Substitutions in a nanobody modelled against YbaA

The target is the uncharacterized protein YbaA from Escherichia coli O157:H7.

Target sequence: MKYVDGFVVAVPADKKDAYREMAAKAAPLFKEFGALRIVECWASDVPDGKVTDFRMAVKAEENEEVVFSWIEYPSKEVRDAANQKMMSDPRMKEFGESMPFDGKRMIYGGFESIIDE

Starting nanobody, numbered sequentially rather than by an antibody scheme: QVQLQESGGGLVQAGGSLRLSCAASGRTSRIFYYGWYRQAPGKEREFVATINSDGSTVYADSVKGRFTISRDNAKNTVYLQMNSLKPEDTAVYYCAAADGGLSIFARRTDFIPYWGQGTQVTVSS

The two are predicted to dock like this:
């Protein structure tokens, strides 16, 4: 059963290309450590809600767009081991330090798949 | 909802040792890792060491072989043993904790939700 890390983050709209470049550099490293798939999605048709929505969830500012992303792993054990390996790998320093967004407003979590068709 | 309090800082001669302690309180059962960070005058806060819930450790290159992070789960306390101290180790040392498993951002302090107040370490030549 796949295990998924999910992310929602607000990125300044004028930093889309910088975000994409860093995400593209990081993706092979995630795969090296056991990720099956990495998907990064830029907001396209994200509606405003009355109670909540994607923009509210991350306190997106007027000049920011929402990124919705996830990383698939074969299991939680592989995901936990990957995080440990990446924490000690100096190649990951650039990825963490260079991402063009406010880390305090990012939300993320680990999820077990309950339907995977 | 997690509080961290450092102790054990002080003045020490080059080549000496200090042991820092960090007492954690509050909702500590969900903490995934603890870490030590430091900030020298005029510099950004930098990563020193982390220890996760399974005991695995990671160190900055500048402290490998000299510093050891450890934890006592029964006391909810994290330690940093600092040996062979150099004047370049002079800084305020901060204890930090995170309740998420995304440890790859440990080097970027704006992802870290819980911090202590800091303890000063001064290494004189």

All structures and binding outcomes described here are computed, and none has been measured.

Round 1 applies T50W in CDR2 and G100W and D110Y in CDR3 to the starting nanobody, which serves as the reference until a variant outranks it. The variant ranks lower and is dropped. Neither design can be placed reliably on YbaA, so no contacts explain why these aromatic side chains fail to help.

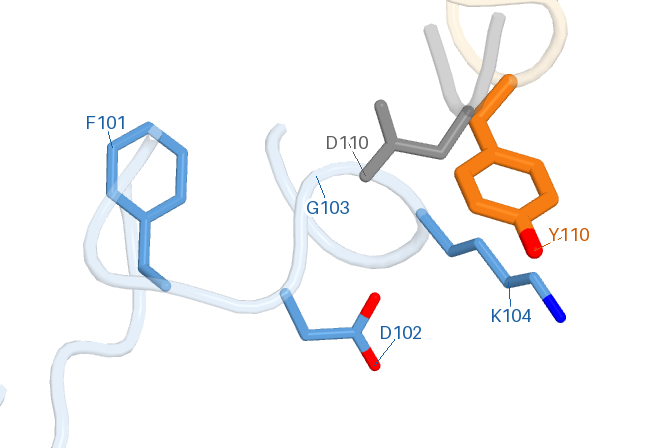
The binder's D110Y is shown with target Phe101, Asp102, Gly103 and Lys104, with the old side chain gray, the new one orange and target residues blue. Each close-up shows one of several predicted models, with close polar atoms joined by dashes; the discussion ignores those that don't recur across predictions.

Round 2 tries G100I, F105E and R108V, all in CDR3. The calculation disfavors them, and the starting design remains the reference. The binding position is again too uncertain for a structural explanation.

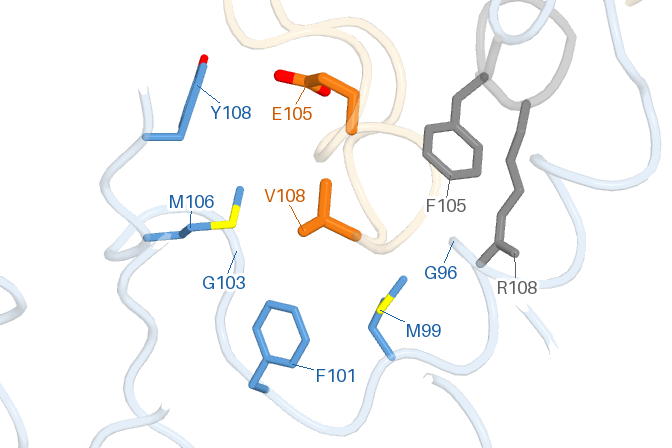
R108V and F105E are shown near target Gly96, Met99, Phe101 and Met106, with the old binder laid onto the new pose.

Round 3 makes D99P and G101I in CDR3. This pair is predicted to stabilize the complex greatly, and the variant becomes the reference. A well-defined binding position now emerges, with binder Ile101 lying against the target's strand residues Asp5, Phe7, Tyr108 and Gly109. Isoleucine offers a branched, nonpolar surface that glycine lacks, which plausibly suits the aromatic rings there. Binder Pro99 only grazes target Tyr108, though it may stiffen the loop. The two substitutions arrive together, so their contributions cannot be separated.

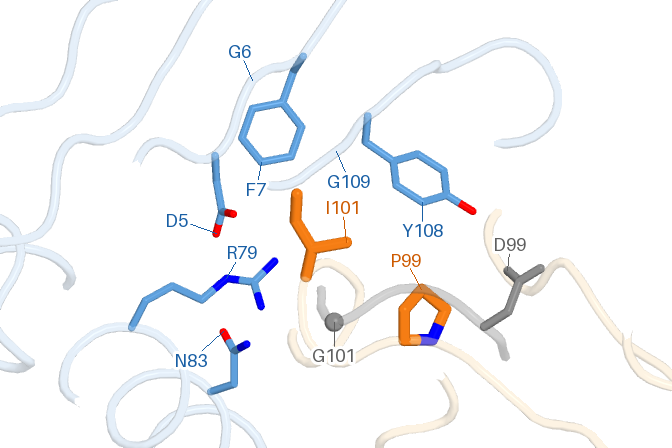
G101I and D99P are shown with target Asp5, Phe7, Tyr108 and Gly109.

Round 4 combines F32N in CDR1 with I104V in CDR3. They are expected to hurt and are not kept. Binder Phe32 rests on the target's helical Asn83 and Gln84, whereas the smaller, polar Asn32 merely brushes target Lys76. Shortening binder Ile104 to valine keeps target Met92 but exchanges Met86 for Phe30 and Phe95. Binder Tyr33 also leaves target Met87 and hydrogen-bonds to Asp80. The new contacts apparently do not repay the lost packing.

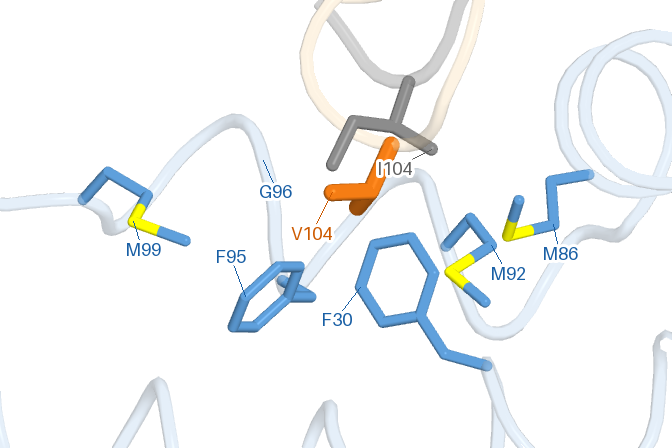
I104V is shown among target Phe30, Met86, Met92 and Phe95.

Round 5 introduces T50L in CDR2 with L102F and D110H in CDR3. The variant ranks far lower, leaving the reference unchanged. Beforehand, binder Thr50 touches target Met87 and binder Leu102 touches target Tyr108. Binder Asp110, although near the like-charged target Asp102, hydrogen-bonds to the target backbone at Gly103 and Lys104. Disturbing those bonds may outweigh any relief of repulsion, but the variant has no dependable placement and the cause stays open.

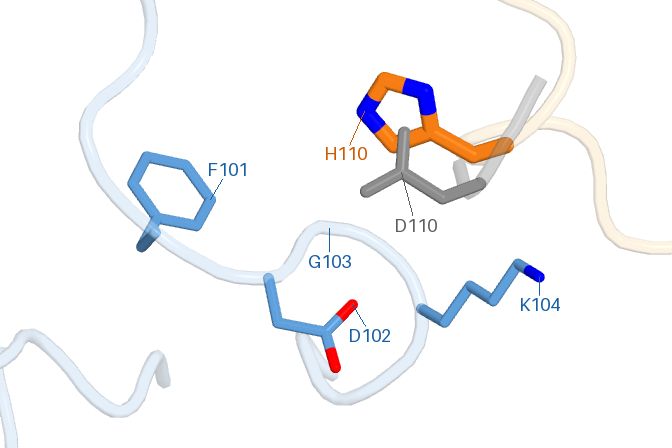
D110H is shown beside target Asp102, Gly103 and Lys104.

Round 6 changes CDR3 with G100S, L102W and F105I. The set is predicted to destabilize the complex and is discarded. Where binder Leu102 meets only target Tyr108, Trp102 also reaches Phe7, Phe30, Phe95, Met99 and Met106, but the nanobody shifts. Its Ser100 sits against target Tyr108, replacing the glycine's backbone hydrogen bond to Asn83. Its residue 105 moves from target Gly96 and Met106 to Met86, Met87 and Met92, and its Phe32 and Tyr33 lose packing on the helix. A richer local fit seems to come at the expense of the wider interface.

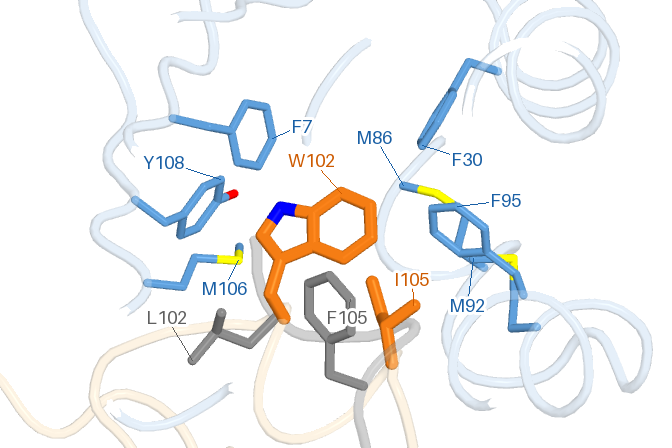
L102W and F105I are shown with target Phe7, Phe30, Met86, Met92, Phe95, Met106 and Tyr108.

Round 7 tests D54L in CDR2 with I101N and S103F in CDR3. The calculation strongly disfavors this variant, so the reference stands. In the reference, binder Asp54 lies against target Gln84, binder Ser103 against target Met87, and binder Ile101 on the strands. The variant can no longer be positioned with confidence. Polar asparagine may suit the aromatic strand patch poorly, and phenylalanine may crowd the helix, but both are inferences from the old contacts.

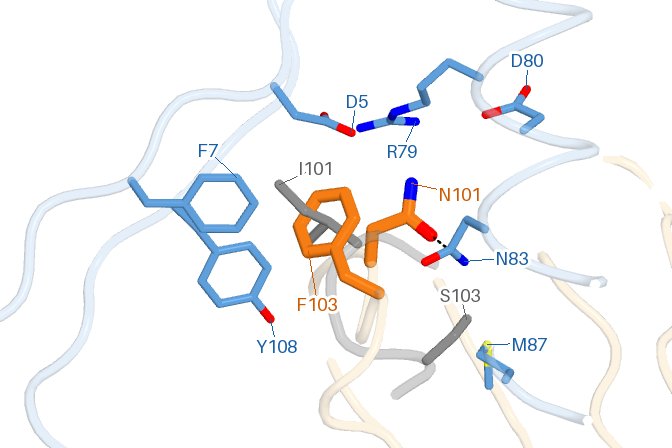
I101N and S103F are shown with target Asp5, Phe7, Asn83, Met87 and Tyr108.

Round 8 places one substitution in each CDR: Y33F, S56I and A106V. The result ranks higher, and all three are carried into the new reference. They converge on target Met87. Binder Phe33 keeps the tyrosine's contact with it, Ile56 reaches it where serine only skimmed target Ser88, and Val106 meets it where alanine had no consistent partner. Binder Val58 joins in as Thr50 withdraws, and a hydrogen bond to target Gln84 passes from binder Ser53 to Asp54. Surrounding the methionine with nonpolar side chains is a likely source of the gain.

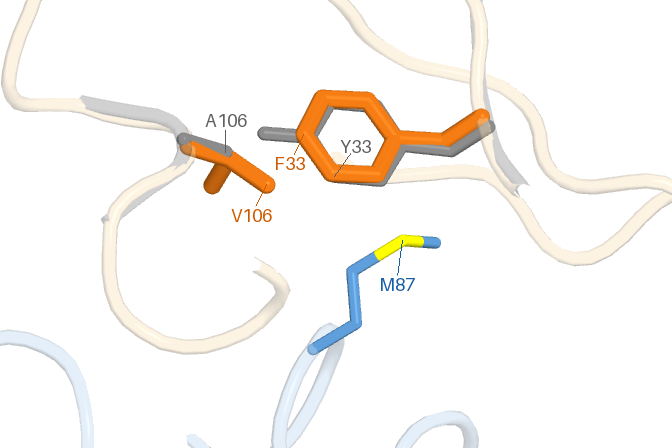
Y33F and A106V are shown with target Met87.

Round 9 brings N52Q and V58T in CDR2 together with I104Y in CDR3. These are expected to hurt considerably and are left behind. Binder Gln52 still meets target Met87, as asparagine did. The more polar Thr58 hardly reaches that methionine, whereas valine covered both it and Ser88. Binder Tyr104 adds target Phe30 to Met86 and Met92, yet binder Val106 leaves Met87 and binder Arg107 loses its salt bridge to target Glu97. The bulky tyrosine may displace its loop neighbors, and packing gained elsewhere does not appear to compensate.

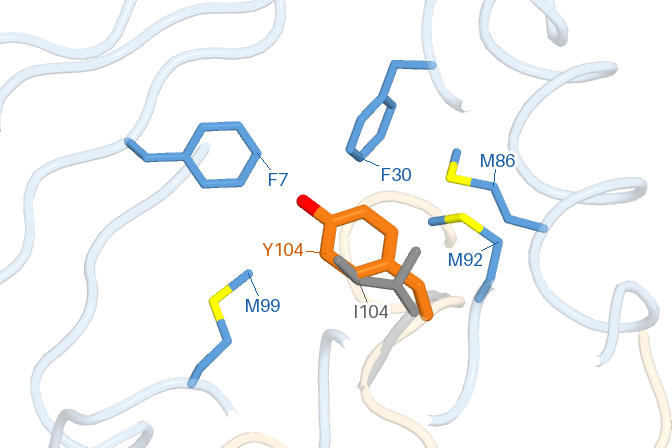
I104Y is shown among target Phe30, Met86 and Met92.

Round 10 makes the conservative CDR3 substitutions I101L and I104V. The variant ranks slightly lower, and the reference holds. Binder Leu101 retains target Asp5, Tyr108 and Gly109 but loses Phe7. Binder Val104 keeps target Met86 and Met92 and adds Phe95, while binder Phe105 slips off target Met106. The small penalty is consistent with preserved nonpolar chemistry and a somewhat poorer match in shape.

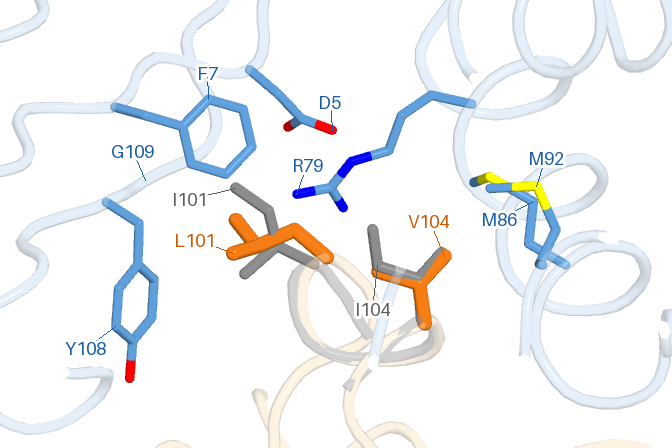
I101L and I104V are shown with target Asp5, Phe7, Met86, Met92 and Tyr108.

Round 11 spans the three CDRs with F32Y, D54G and I101G. A large destabilization is predicted, and the variant is set aside. Binder Tyr32 trades packing on target Asn83 and Gln84 for a hydrogen bond to the Gln84 backbone. Binder Gly54 gives up the aspartate's hydrogen bond and packing with that same glutamine. Binder Gly101 makes only glancing contacts with target Arg79, Asn83 and Tyr108, and its loop neighbors Gly100, Leu102 and Ser103 lose contacts too. Uncovering the strand patch is a plausible cause, in line with round 3, though it is not isolated.

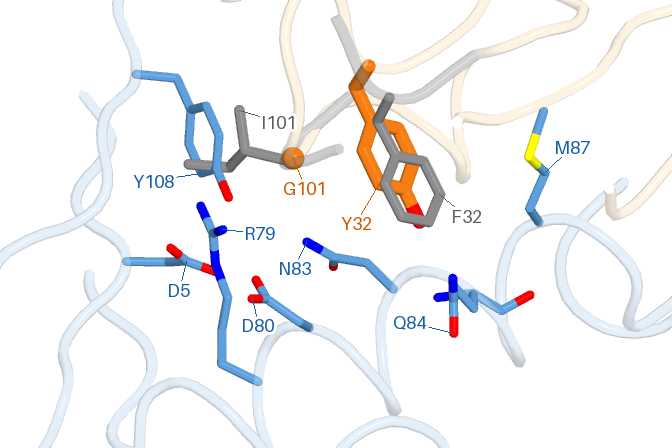
I101G and F32Y are shown with target Asp5, Arg79, Asn83, Gln84 and Tyr108.

Round 12 alters consecutive CDR2 residues with N52S, S53T and D54G. The calculation favors the set, which enters the reference. Binder Ser52 keeps the asparagine's contact with target Met87 and adds a hydrogen bond to Gln84, replacing the one from binder Asp54. Binder Thr53 touches that glutamine only lightly, where serine had no regular contact, and Gly54 does likewise. Glycine may ease the loop's turn, but the contacts do not fully explain the gain. D54G also appears in round 11, so a substitution from a disfavored set can still belong to a favored one.

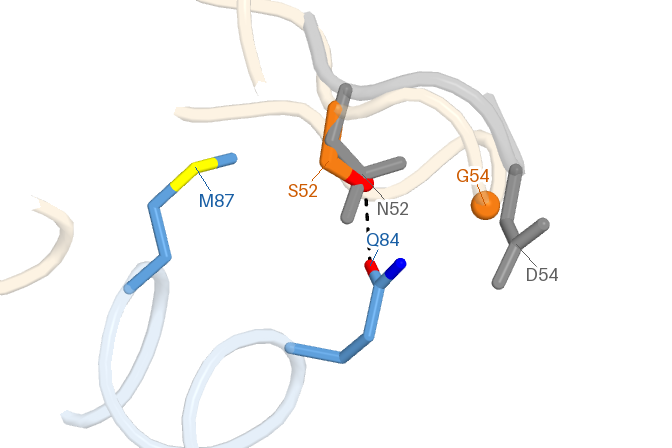
N52S and D54G are shown with target Gln84 and Met87.

Round 13 applies V58R in CDR2 with L102M and R107Y in CDR3. The variant ranks much lower and is not adopted. Binder Arg58 keeps the valine's contacts and adds a hydrogen bond to the backbone of target Ser88, while binder Met102 reaches target Met106 as well as Tyr108. Binder Tyr107 rests on target Met92 and Lys93, removing the arginine's like-charge pairing with Lys93 but also its salt bridge to Glu97. Around target Met87, binder Ile56 and Ser103 give way to Phe32 and Thr50. The lost salt bridge and this rearrangement could both contribute.

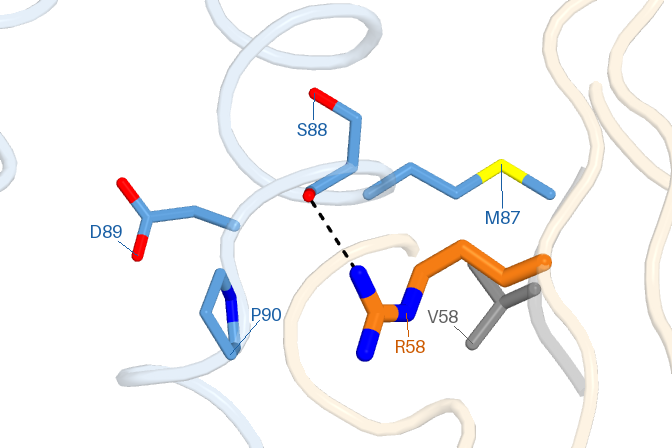
V58R is shown with target Met87, Ser88, Asp89 and Pro90.

Round 14 pairs the reversions F33Y in CDR1 and I56S in CDR2 with I101L in CDR3. They are expected to hurt substantially, and the reference is retained. Binder Tyr33 still touches target Met87, but Ser56 exchanges the isoleucine's packing there for a hydrogen bond to target Gln84. Binder Leu101 keeps the strand contacts this time and adds target Arg79, while binder Ser103, Phe105 and Asp110 each lose some packing. Since I101L accompanies only a slight decline in round 10, suspicion falls on the reversions, although the surrounding sequence differs.

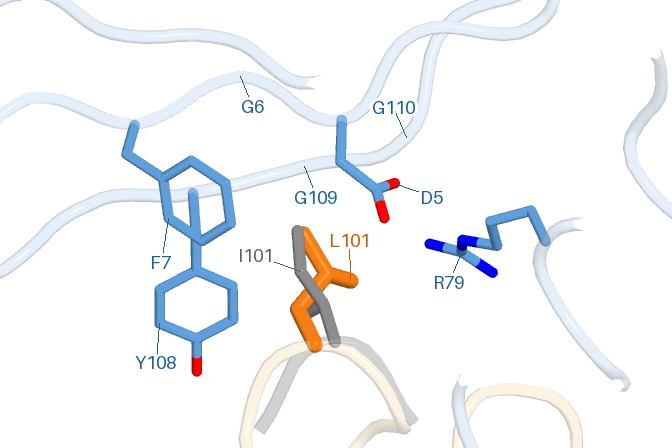
I101L is shown with target Asp5, Phe7, Arg79, Tyr108 and Gly109.

The best design overall comes from round 12 and carries Y33F, N52S, S53T, D54G, S56I, D99P, G101I and A106V. It ranks far higher than the starting nanobody, and its interface is predicted with confidence.

Final sequence: QVQLQESGGGLVQAGGSLRLSCAASGRTSRIFFYGWYRQAPGKEREFVATISTGGITVYADSVKGRFTISRDNAKNTVYLQMNSLKPEDTAVYYCAAAPGILSIFVRRTDFIPYWGQGTQVTVSS

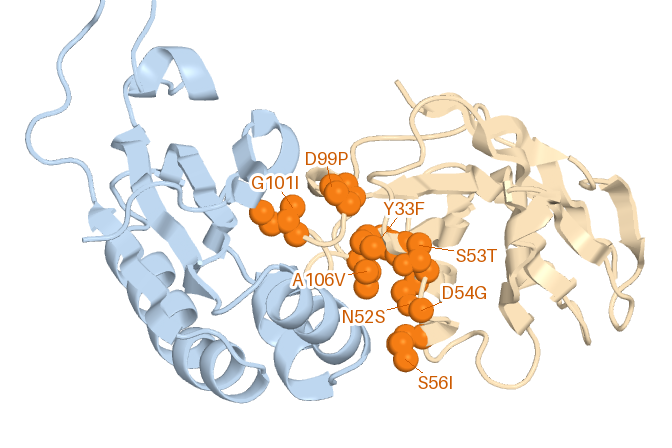
The whole final complex is shown with the target pale blue, the binder pale orange and the side chains that differ from the start as orange spheres.

Against YbaA, the predictions favor nonpolar side chains fitted to a few patches. The target's strand surface around Phe7 and Tyr108 is best served by isoleucine at binder position 101, with Pro99 and Leu102 nearby. Target Met87 favors a nonpolar surround of binder Phe33, Ile56, Val58 and Val106, alongside the small Ser52 and Ser103. Binder Ile104 covers target Met86 and Met92, binder Phe32 lies on target Asn83 and Gln84, and binder Phe105 and Phe111 meet target Met106.

The favored design also keeps specific polar links. Binder Ser52 hydrogen-bonds to target Gln84, the backbone of binder Gly100 bonds to target Asn83, and binder Arg107 pairs with target Glu97. Binder Arg108 and Asp110 hold the target backbone between Glu97 and Lys104.

Because every round changes several residues, advice on any one position remains an inference. With that limit, the predictions argue against glycine or a polar residue at binder position 101, polar replacements at 32, 56 and 58, aromatic bulk at 102 through 104, and giving up Arg107 or Asp110 to escape a nearby like charge. They favor adding nonpolar packing while preserving the existing CDR3 contacts.